Substitutions in a nanobody against a Flavobacteriaceae dihydroorotase

The surface this nanobody covered on its target, a Flavobacteriaceae dihydroorotase (possibly one domain of it), took in a helix, neighbouring strands and nearby loops. It mixed hydrophobic side chains with acidic residues and lysines.

Target sequence: MKTTIFTLLMCCFLSFSNYSQIASDQVKVGDTFTIAKVKMDNYEHIKFPRKNFIIKRGGIATYQNIVNQKVEITSLEEKKDGKIEATIQLKNGKYFFKSHKYIKVNLDEALKEKELI

Starting nanobody: EVQLVESGGRLVRTGGSLRLSCAASGFIDDVLTMGWFRQAPGKEREVVAAISLYLNWATHASFVKGRFTISRDNAKNTVYLQMNSLKPEDTAVYYCAASTRSFGVKEEDYDYWGQGTQVTVSS

The predicted pose of the binder on its target:
């Protein structure tokens, strides 16, 4: 069966061959992931703030309400070292630790190391 | 250990199209990035396109601007290079490469290499 609907939006100017690239499921703003449980809450690629910064903003430095929560990508940036950095927010509208709306993530490493799933 | 096998290189006329394939096998769960490089006679090997396997984030060299497209299948085992509007200067050996480290576009970022497939574009 042919898909009558091309995924044609987004990548305007694409030649016919470039439409093959549009059909790939490239990560995009709005994509969601789940924060996985890691050993000792030691996240290497999700860049959670240090405890003292959480407390300075009146937050609660606990991971109980973050583990298994869904997050949404709000921006993506290719850094000059080649890393793909995402900015994420909790999908439930709450702040991480009640203090931080946004967190940065080295996205492909976080997925590879199963910090995000 | 990752093994990479390219296929699809052949002789084509100027203006023609060609699709290269690279099948990956072995410990592919550790691979973050796959890329296509090319080496024309007497020249340094240069990146053509690269794709992050977890993100499907693709980058293309400016000299292939809209003519070449890297893509992959949903199984994450095979990447493709669709080559359109081919020119004689695209004549080269094309190599598939894989990296277990961060996304990158430099040759030194890649740990595993295929044997290469020859693409020849005639006038």
């Amino acid at each position: 069966m042919k898909t009558t609907i091309f995924t044609l939006l987004m990548c305007c100017f694409l030649s016919f061959s470039n439409y093959s690239q549009i059909a790939s499921d490239q990560v995009k703003v709005g994509d969601t992931f789940t924060i996985a449980k890691v050993k000792m809450d030691n996240y290497e690629h999700i860049k959670f703030p240090r405890k003292n910064f959480i407390i300075k903003r009146g937050g609660i430095a606990t991971y109980q309400n973050i583990v298994n929560q869904k997050v949404e990508i709000t921006s993506l940036e290719e850094k000059k070292d080649g890393k793909i950095e995402a900015t994420i927010q909790l999908k439930n509208g709450k702040y991480f630790f009640k203090s931080h709306k946004y967190i940065k993530v080295n996205l492909d490493e976080a997925l590879k190391e199963k910090e995000l799933i | 250990e990752v093994q990479l096998v390219e296929s699809g290189g052949r002789l084509v006329r100027t203006g023609g199209s060609l699709r290269l394939s690279c099948a990956a096998s072995g410990f592919i769960d550790d691979v973050l990035t796959m890329g296509w490089f090319r080496q024309a006679p007497g020249k340094e090997r240069e990146v053509v396109a690269a794709i992050s396997l977890y993100l499907n984030w693709a980058t293309h060299a400016s000299f292939v601007k809209g003519r070449f497209t890297i893509s992959r299948d949903n199984a994450k085992n095979t990447v493709y290079l669709q080559m359109n509007s081919l020119k004689p200067e695209d004549t080269a050996v094309y190599y598939c490469a894989a990296s277990t480290r961060s996304f990158g576009v430099k040759e030194e970022d890649y740990d595993y290499w295929g044997q290469g497939t020859q693409v020849t574009v005639s006038s």

All structures and outcomes here were computed, with a prediction rather than an assay deciding each comparison. Each candidate was made from the best design so far, called the template, and judged against it. Residues belong to the binder unless marked as the target's.

Candidate 1 was S102E, at a CDR3 serine that hydrogen-bonded to target E109. The substitution was predicted to impair engagement. No reliable pose emerged, plausibly because a longer, negative side chain now faced an acidic stretch of helix.

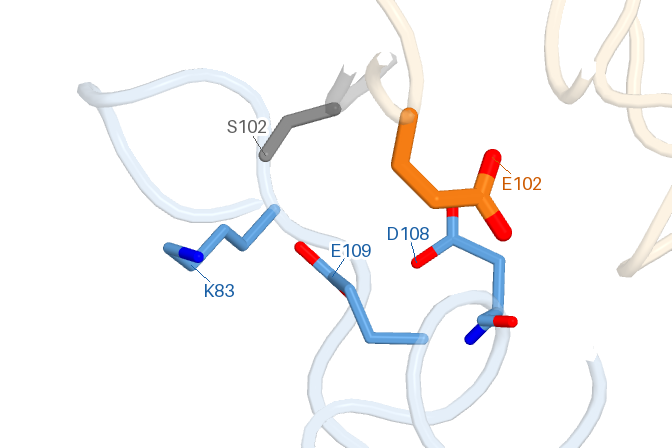
S102E overlaid on the template pose near target K83, D108 and E109, with the old side chain gray, the new one orange and target residues blue. Only one of the repeated predictions is pictured each time, with dashes for its possible hydrogen bonds; the discussion ignores those that don't recur across predictions.

Candidate 2, L32K, replaced a CDR1 leucine resting against target D108 and K112. In the model, it left the binder worse at binding. The complex was uncertain, but lost nonpolar packing or repulsion from target K112 may have contributed.

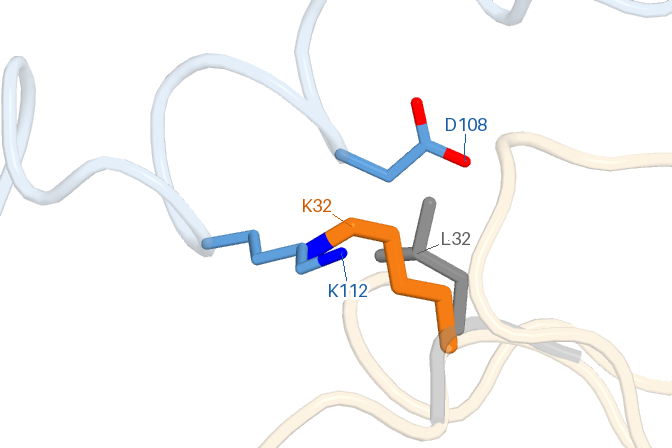
L32K overlaid on the template pose, beside target D108 and K112.

Candidate 3, Y54D, changed a CDR2 tyrosine lying against target L111 and K112. In silico, affinity declined. The binder could not be placed reliably. Aspartate probably gave up the ring's broad packing surface while adding charge near the helix's acids.

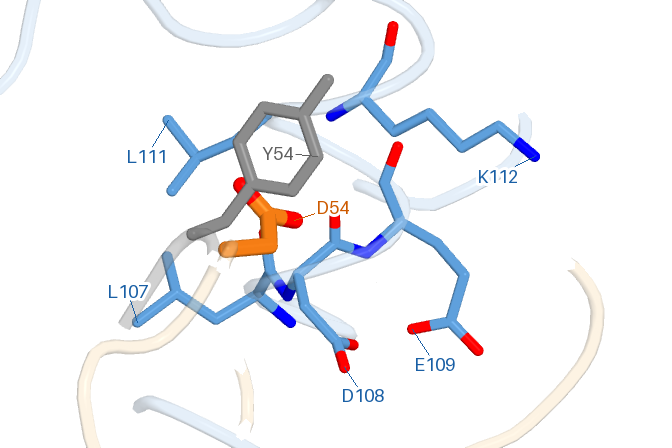
Y54D overlaid on the template pose, near target D108, E109, L111 and K112.

Candidate 4 combined D30N/L32V/F103E. D30 had a backbone hydrogen bond with target K112, L32 touched target D108 and K112, and F103 leaned on target E78 and G82. Predicted affinity was lower than the template's, and no dependable pose resulted. Glutamate beside target E78 was a possible liability, though no substitution was isolated.

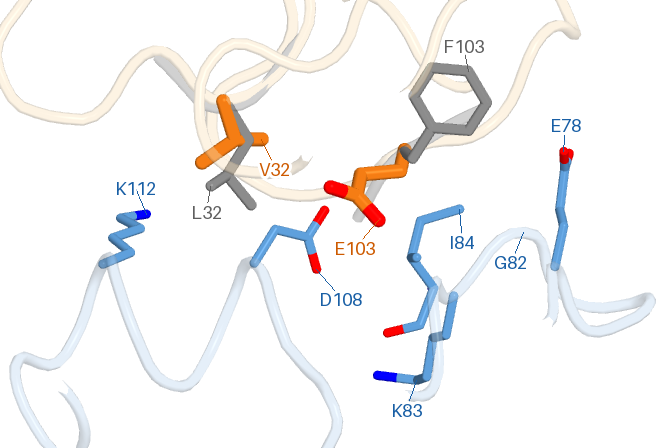
F103E and L32V overlaid on the template pose, with target E78, G82, D108 and K112.

Candidate 5 was S52V, at a CDR2 serine that only grazed target D108. This variant was computed to bind worse. Its placement was unresolved, and so faint an original contact did not explain the loss.

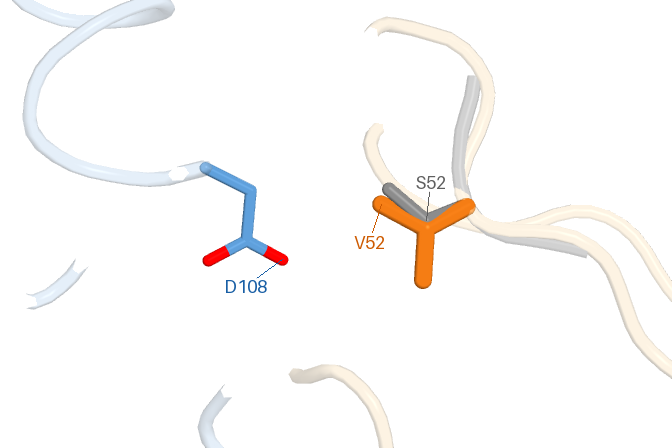
S52V overlaid on the template pose, next to target D108.

Candidate 6 combined V31I/N56G/A58T. V31 had no consistent contact, N56 touched target D25 and Q26 and hydrogen-bonded to the former's backbone, and A58 brushed target Q21 and Q26. Together they were predicted to enhance engagement, and this became the template.

I31 still lacked a steady contact, while G56 and T58 only skimmed target Q26. The pose shifted, however, adding hydrogen bonds through the backbone between D29 and target K112, from W57 to the backbone of target V27, and between the backbones of S102 and target G82. L32 left target K112, and W57 lost its packing with target L76 and its hydrogen bond to target E78. The new seating may have brought the gain, but no single substitution could be credited.

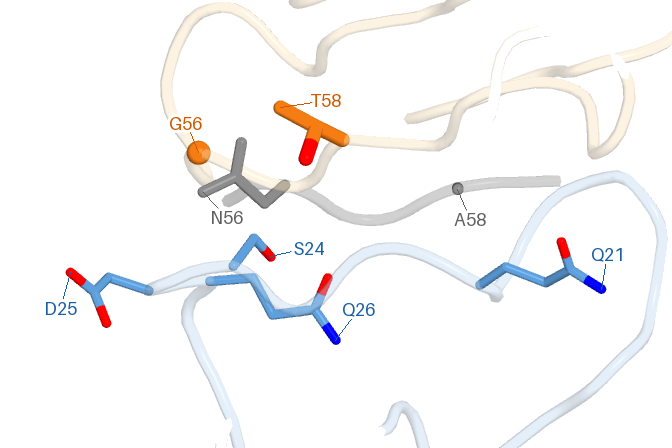
N56G and A58T, with target Q21, S24, D25 and Q26.

Candidate 7 was Y54N/T59P/S102T. Y54 lay against target D108 and K112, and T59 hydrogen-bonded to the backbone of target S20. S102 nestled against target K83 and I84, hydrogen-bonding to target D108 and the backbones of target G82 and I84. The modelled binder appeared far worse at binding, with no trustworthy pose. Losing the ring, restricting the backbone with proline or crowding the serine's site with a methyl group could each have mattered.

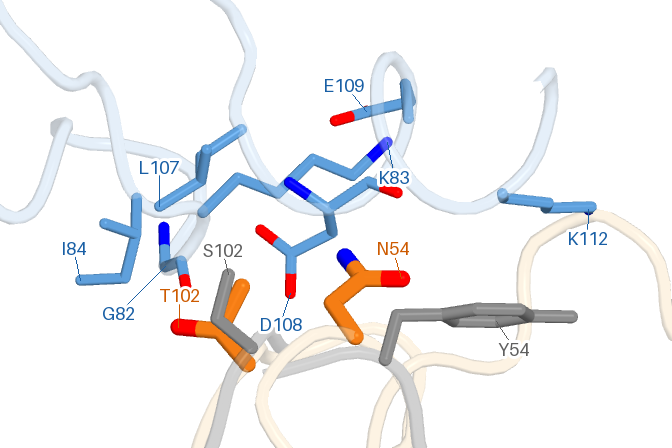
S102T and Y54N overlaid on the template pose, with target G82, I84, D108 and K112.

Candidate 8, R101W, replaced a CDR3 arginine that formed a salt bridge with target E78 and touched target G82. Computed affinity fell sharply. No clear binding mode remained, probably because a rigid, neutral indole could not replace the charge pair.

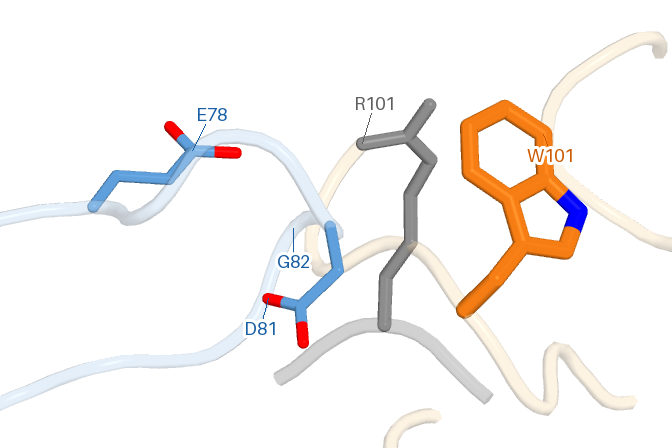
R101W overlaid on the template pose, near target E78, D81 and G82.

Candidate 9 was L55M. This CDR2 leucine sat among target V27, I84, L107 and D108, with a backbone-to-backbone hydrogen bond to target V27. Predicted affinity was far lower, and the new contacts were uncertain. Methionine is also hydrophobic, so the loss suggested that this site favoured leucine's branched shape over a longer, more flexible chain.

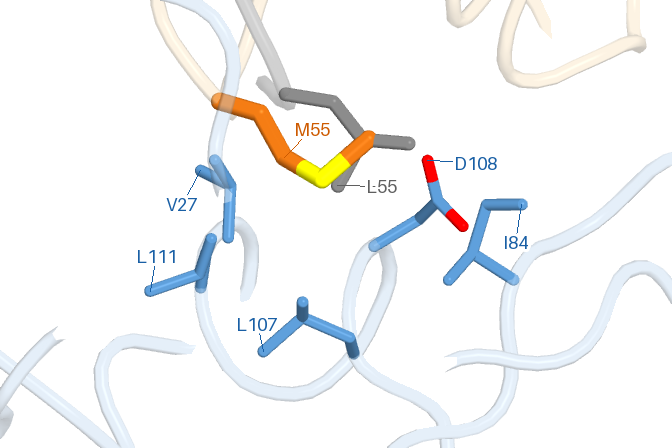
L55M among target V27, I84, L107, D108 and L111.

Candidate 10 combined Y54L/T58N/T59W. Y54 contacted target D108 and K112, T58 grazed target Q26, and T59 hydrogen-bonded to the backbone of target S20. The upshot was much weaker predicted binding, without a settled pose. Leucine may have been a poor stand-in for the flat ring, though the other substitutions could also have been responsible.

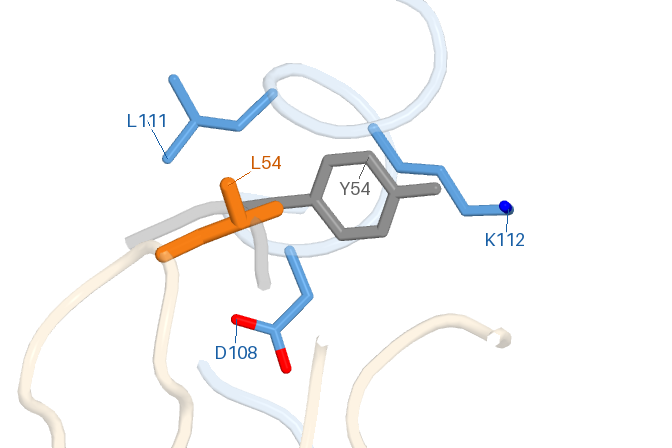
Y54L beside target D108, L111 and K112.

Candidate 11 was L32R/W57V/V105W. L32 touched target K83 and D108, W57 lay against target Q26 and I84 and hydrogen-bonded to the backbone of target V27, and V105 had no regular partner. The set was predicted to impair engagement severely, leaving the interface undefined. Valine offers neither tryptophan's surface nor its side-chain hydrogen-bond donor, but its effect could not be separated from the others.

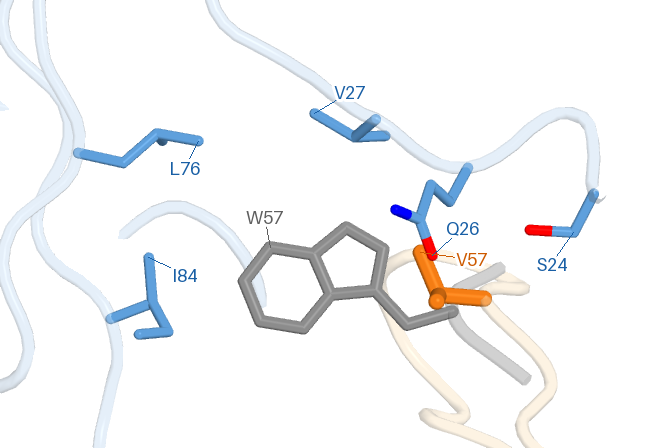
W57V overlaid on the template pose, with target Q26, V27, L76 and I84.

Candidate 12, T100K, changed a CDR3 threonine in faint contact with target K83. In the model, it made the binder far better at binding, and it was carried forward. K100 still only brushed target K83, so direct contacts did not explain the gain. Longer-range attraction to the site's acidic residues was one possibility.

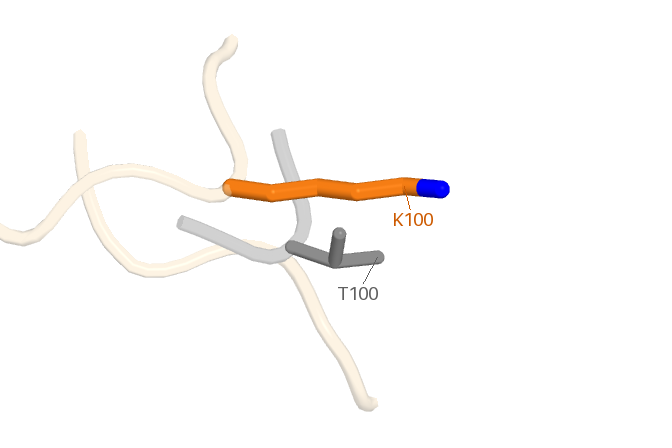
T100K, with no target residue close enough to be drawn.

Candidate 13, K106D, reversed the charge of a CDR3 lysine with no consistent target contact. In silico, affinity was on par with the template, which was retained. D106 touched target K2 and T3, but these contacts at the chain's end apparently brought no net benefit.

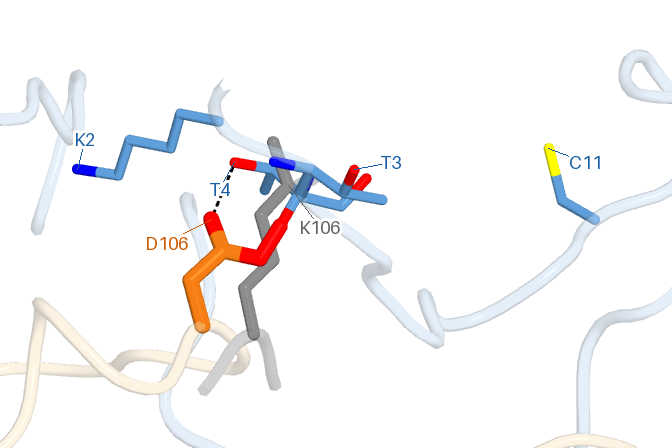
K106D with target K2, T3, T4 and C11.

Candidate 14 was G104T, at a CDR3 glycine that lacked a steady partner. Predicted affinity was similar, and the template stayed. The pose moved, yet T104 found no lasting contact either, suggesting room for a small side chain but little for it to do.

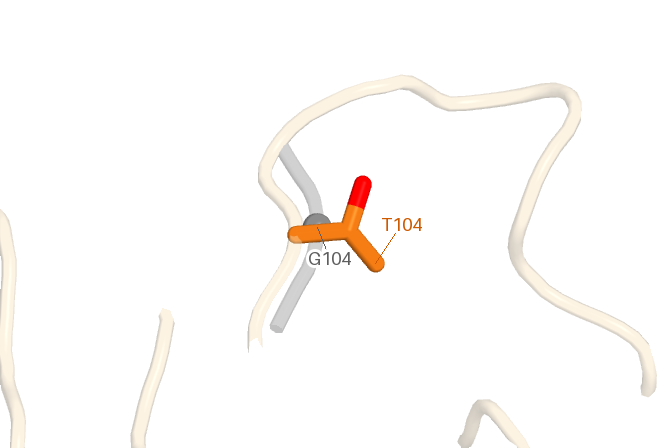
G104T with the old binder overlaid on the new pose and no target residue near enough to show.

Candidate 15, V105T, replaced the adjacent valine, also without a regular contact. This variant was computed to bind better and became the template. T105 made no steady contact itself, but the pose shifted and L55 picked up packing against target V27. Swapping a methyl for a hydroxyl may have helped indirectly, through the way the loop sat.

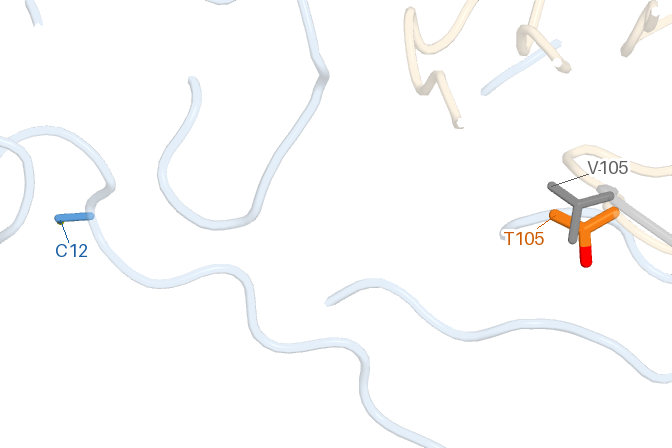
V105T with target C12.

Candidate 16 was G56K, where glycine lightly touched target D25 and Q26. Engagement was predicted to be preserved, and the template was unchanged. In a shifted pose, K56 met target D25 and Y54 gained contact with target D108, while L55 lost its packing with target V27. These changes may have cancelled out, and position 56 did not seem to require glycine.

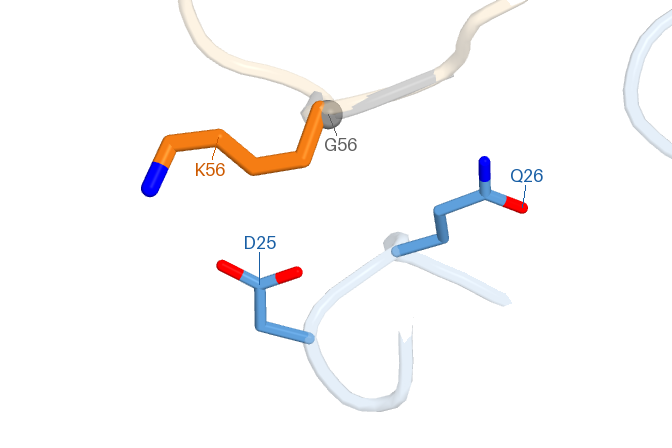
G56K near target D25 and Q26, with the old binder overlaid on the new pose.

Candidate 17 combined Y54A/S102T/F103V. Y54 rested on target K112, S102 held its network with target G82, K83, I84 and D108, and F103 skimmed target G82. The modelled binder appeared far worse at binding and could not be positioned with confidence. Removing the rings or disturbing the serine's hydrogen bonds could have accounted for this.

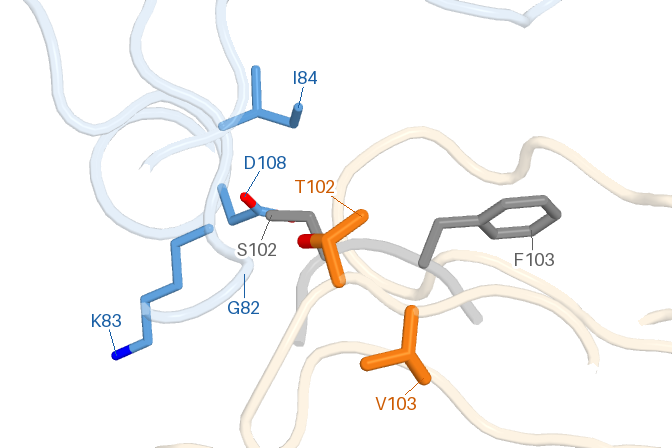
S102T and F103V overlaid on the template pose, with target G82, K83, I84 and D108.

Candidate 18 was L32K on the current template, where the leucine lay against target K83 and D108. Computed affinity dropped steeply, and no reliable complex formed. As in candidate 2, the position seemed to suit nonpolar packing better than a positive charge beside a target lysine, even with an aspartate nearby.

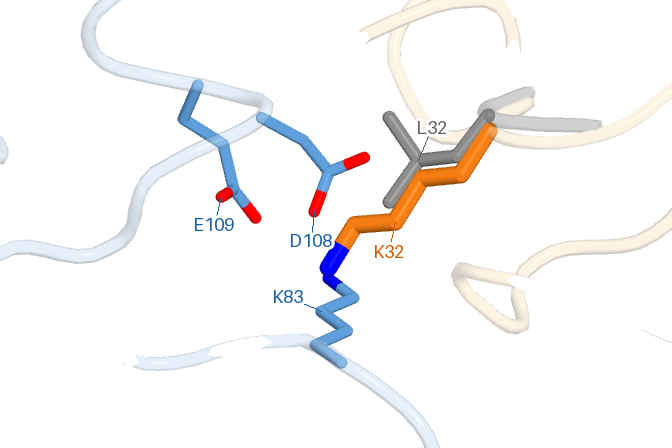
L32K overlaid on the template pose, near target K83, D108 and E109.

The best design overall was candidate 15, carrying V31I/N56G/A58T/T100K/V105T. It had a confidently modelled interface and was predicted to bind far better than the starting nanobody.

Final sequence: EVQLVESGGRLVRTGGSLRLSCAASGFIDDILTMGWFRQAPGKEREVVAAISLYLGWTTHASFVKGRFTISRDNAKNTVYLQMNSLKPEDTAVYYCAASKRSFGTKEEDYDYWGQGTQVTVSS

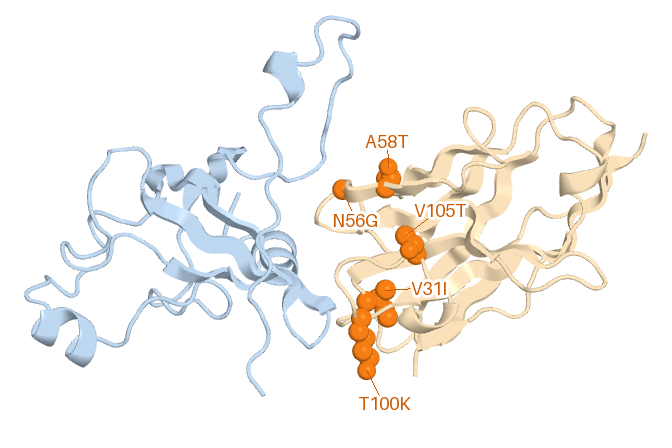
The whole final complex, with the target pale blue, the binder pale orange and side chains that differ from the start as orange spheres.

The predictions favoured a hydrophobic centre supplied by CDR2. Leucine at 55 fitted among target V27, I84, L107 and D108, tryptophan at 57 covered target L8, Q26 and I84, and both hydrogen-bonded to the backbone of target V27. Beside them, the preferred residues were tyrosine at 54 against target K112 and leucine at 32 against target K83 and D108.

Around that centre, they favoured well-placed polar groups: arginine at 101 pairing with target E78, and a small serine at 102 hydrogen-bonding to target G82, I84 and D108. The final model also had a backbone hydrogen bond between D29 and target K112 and a salt bridge from framework R72 to target D25, though neither binder position was varied.

The predicted gains came from the margins of the interface: lysine at 100, threonine at 105 and the combined substitutions at 31, 56 and 58. The models argued against acids at 54 or 102, lysine at 32, valine at 52, tryptophan at 101 and even the conservative methionine at 55. Valine at 57 and threonine at 102 also looked unfavourable, but were seen only in combinations. On this surface, the predictions favoured keeping the main contact residues and varying their neighbours in the loops.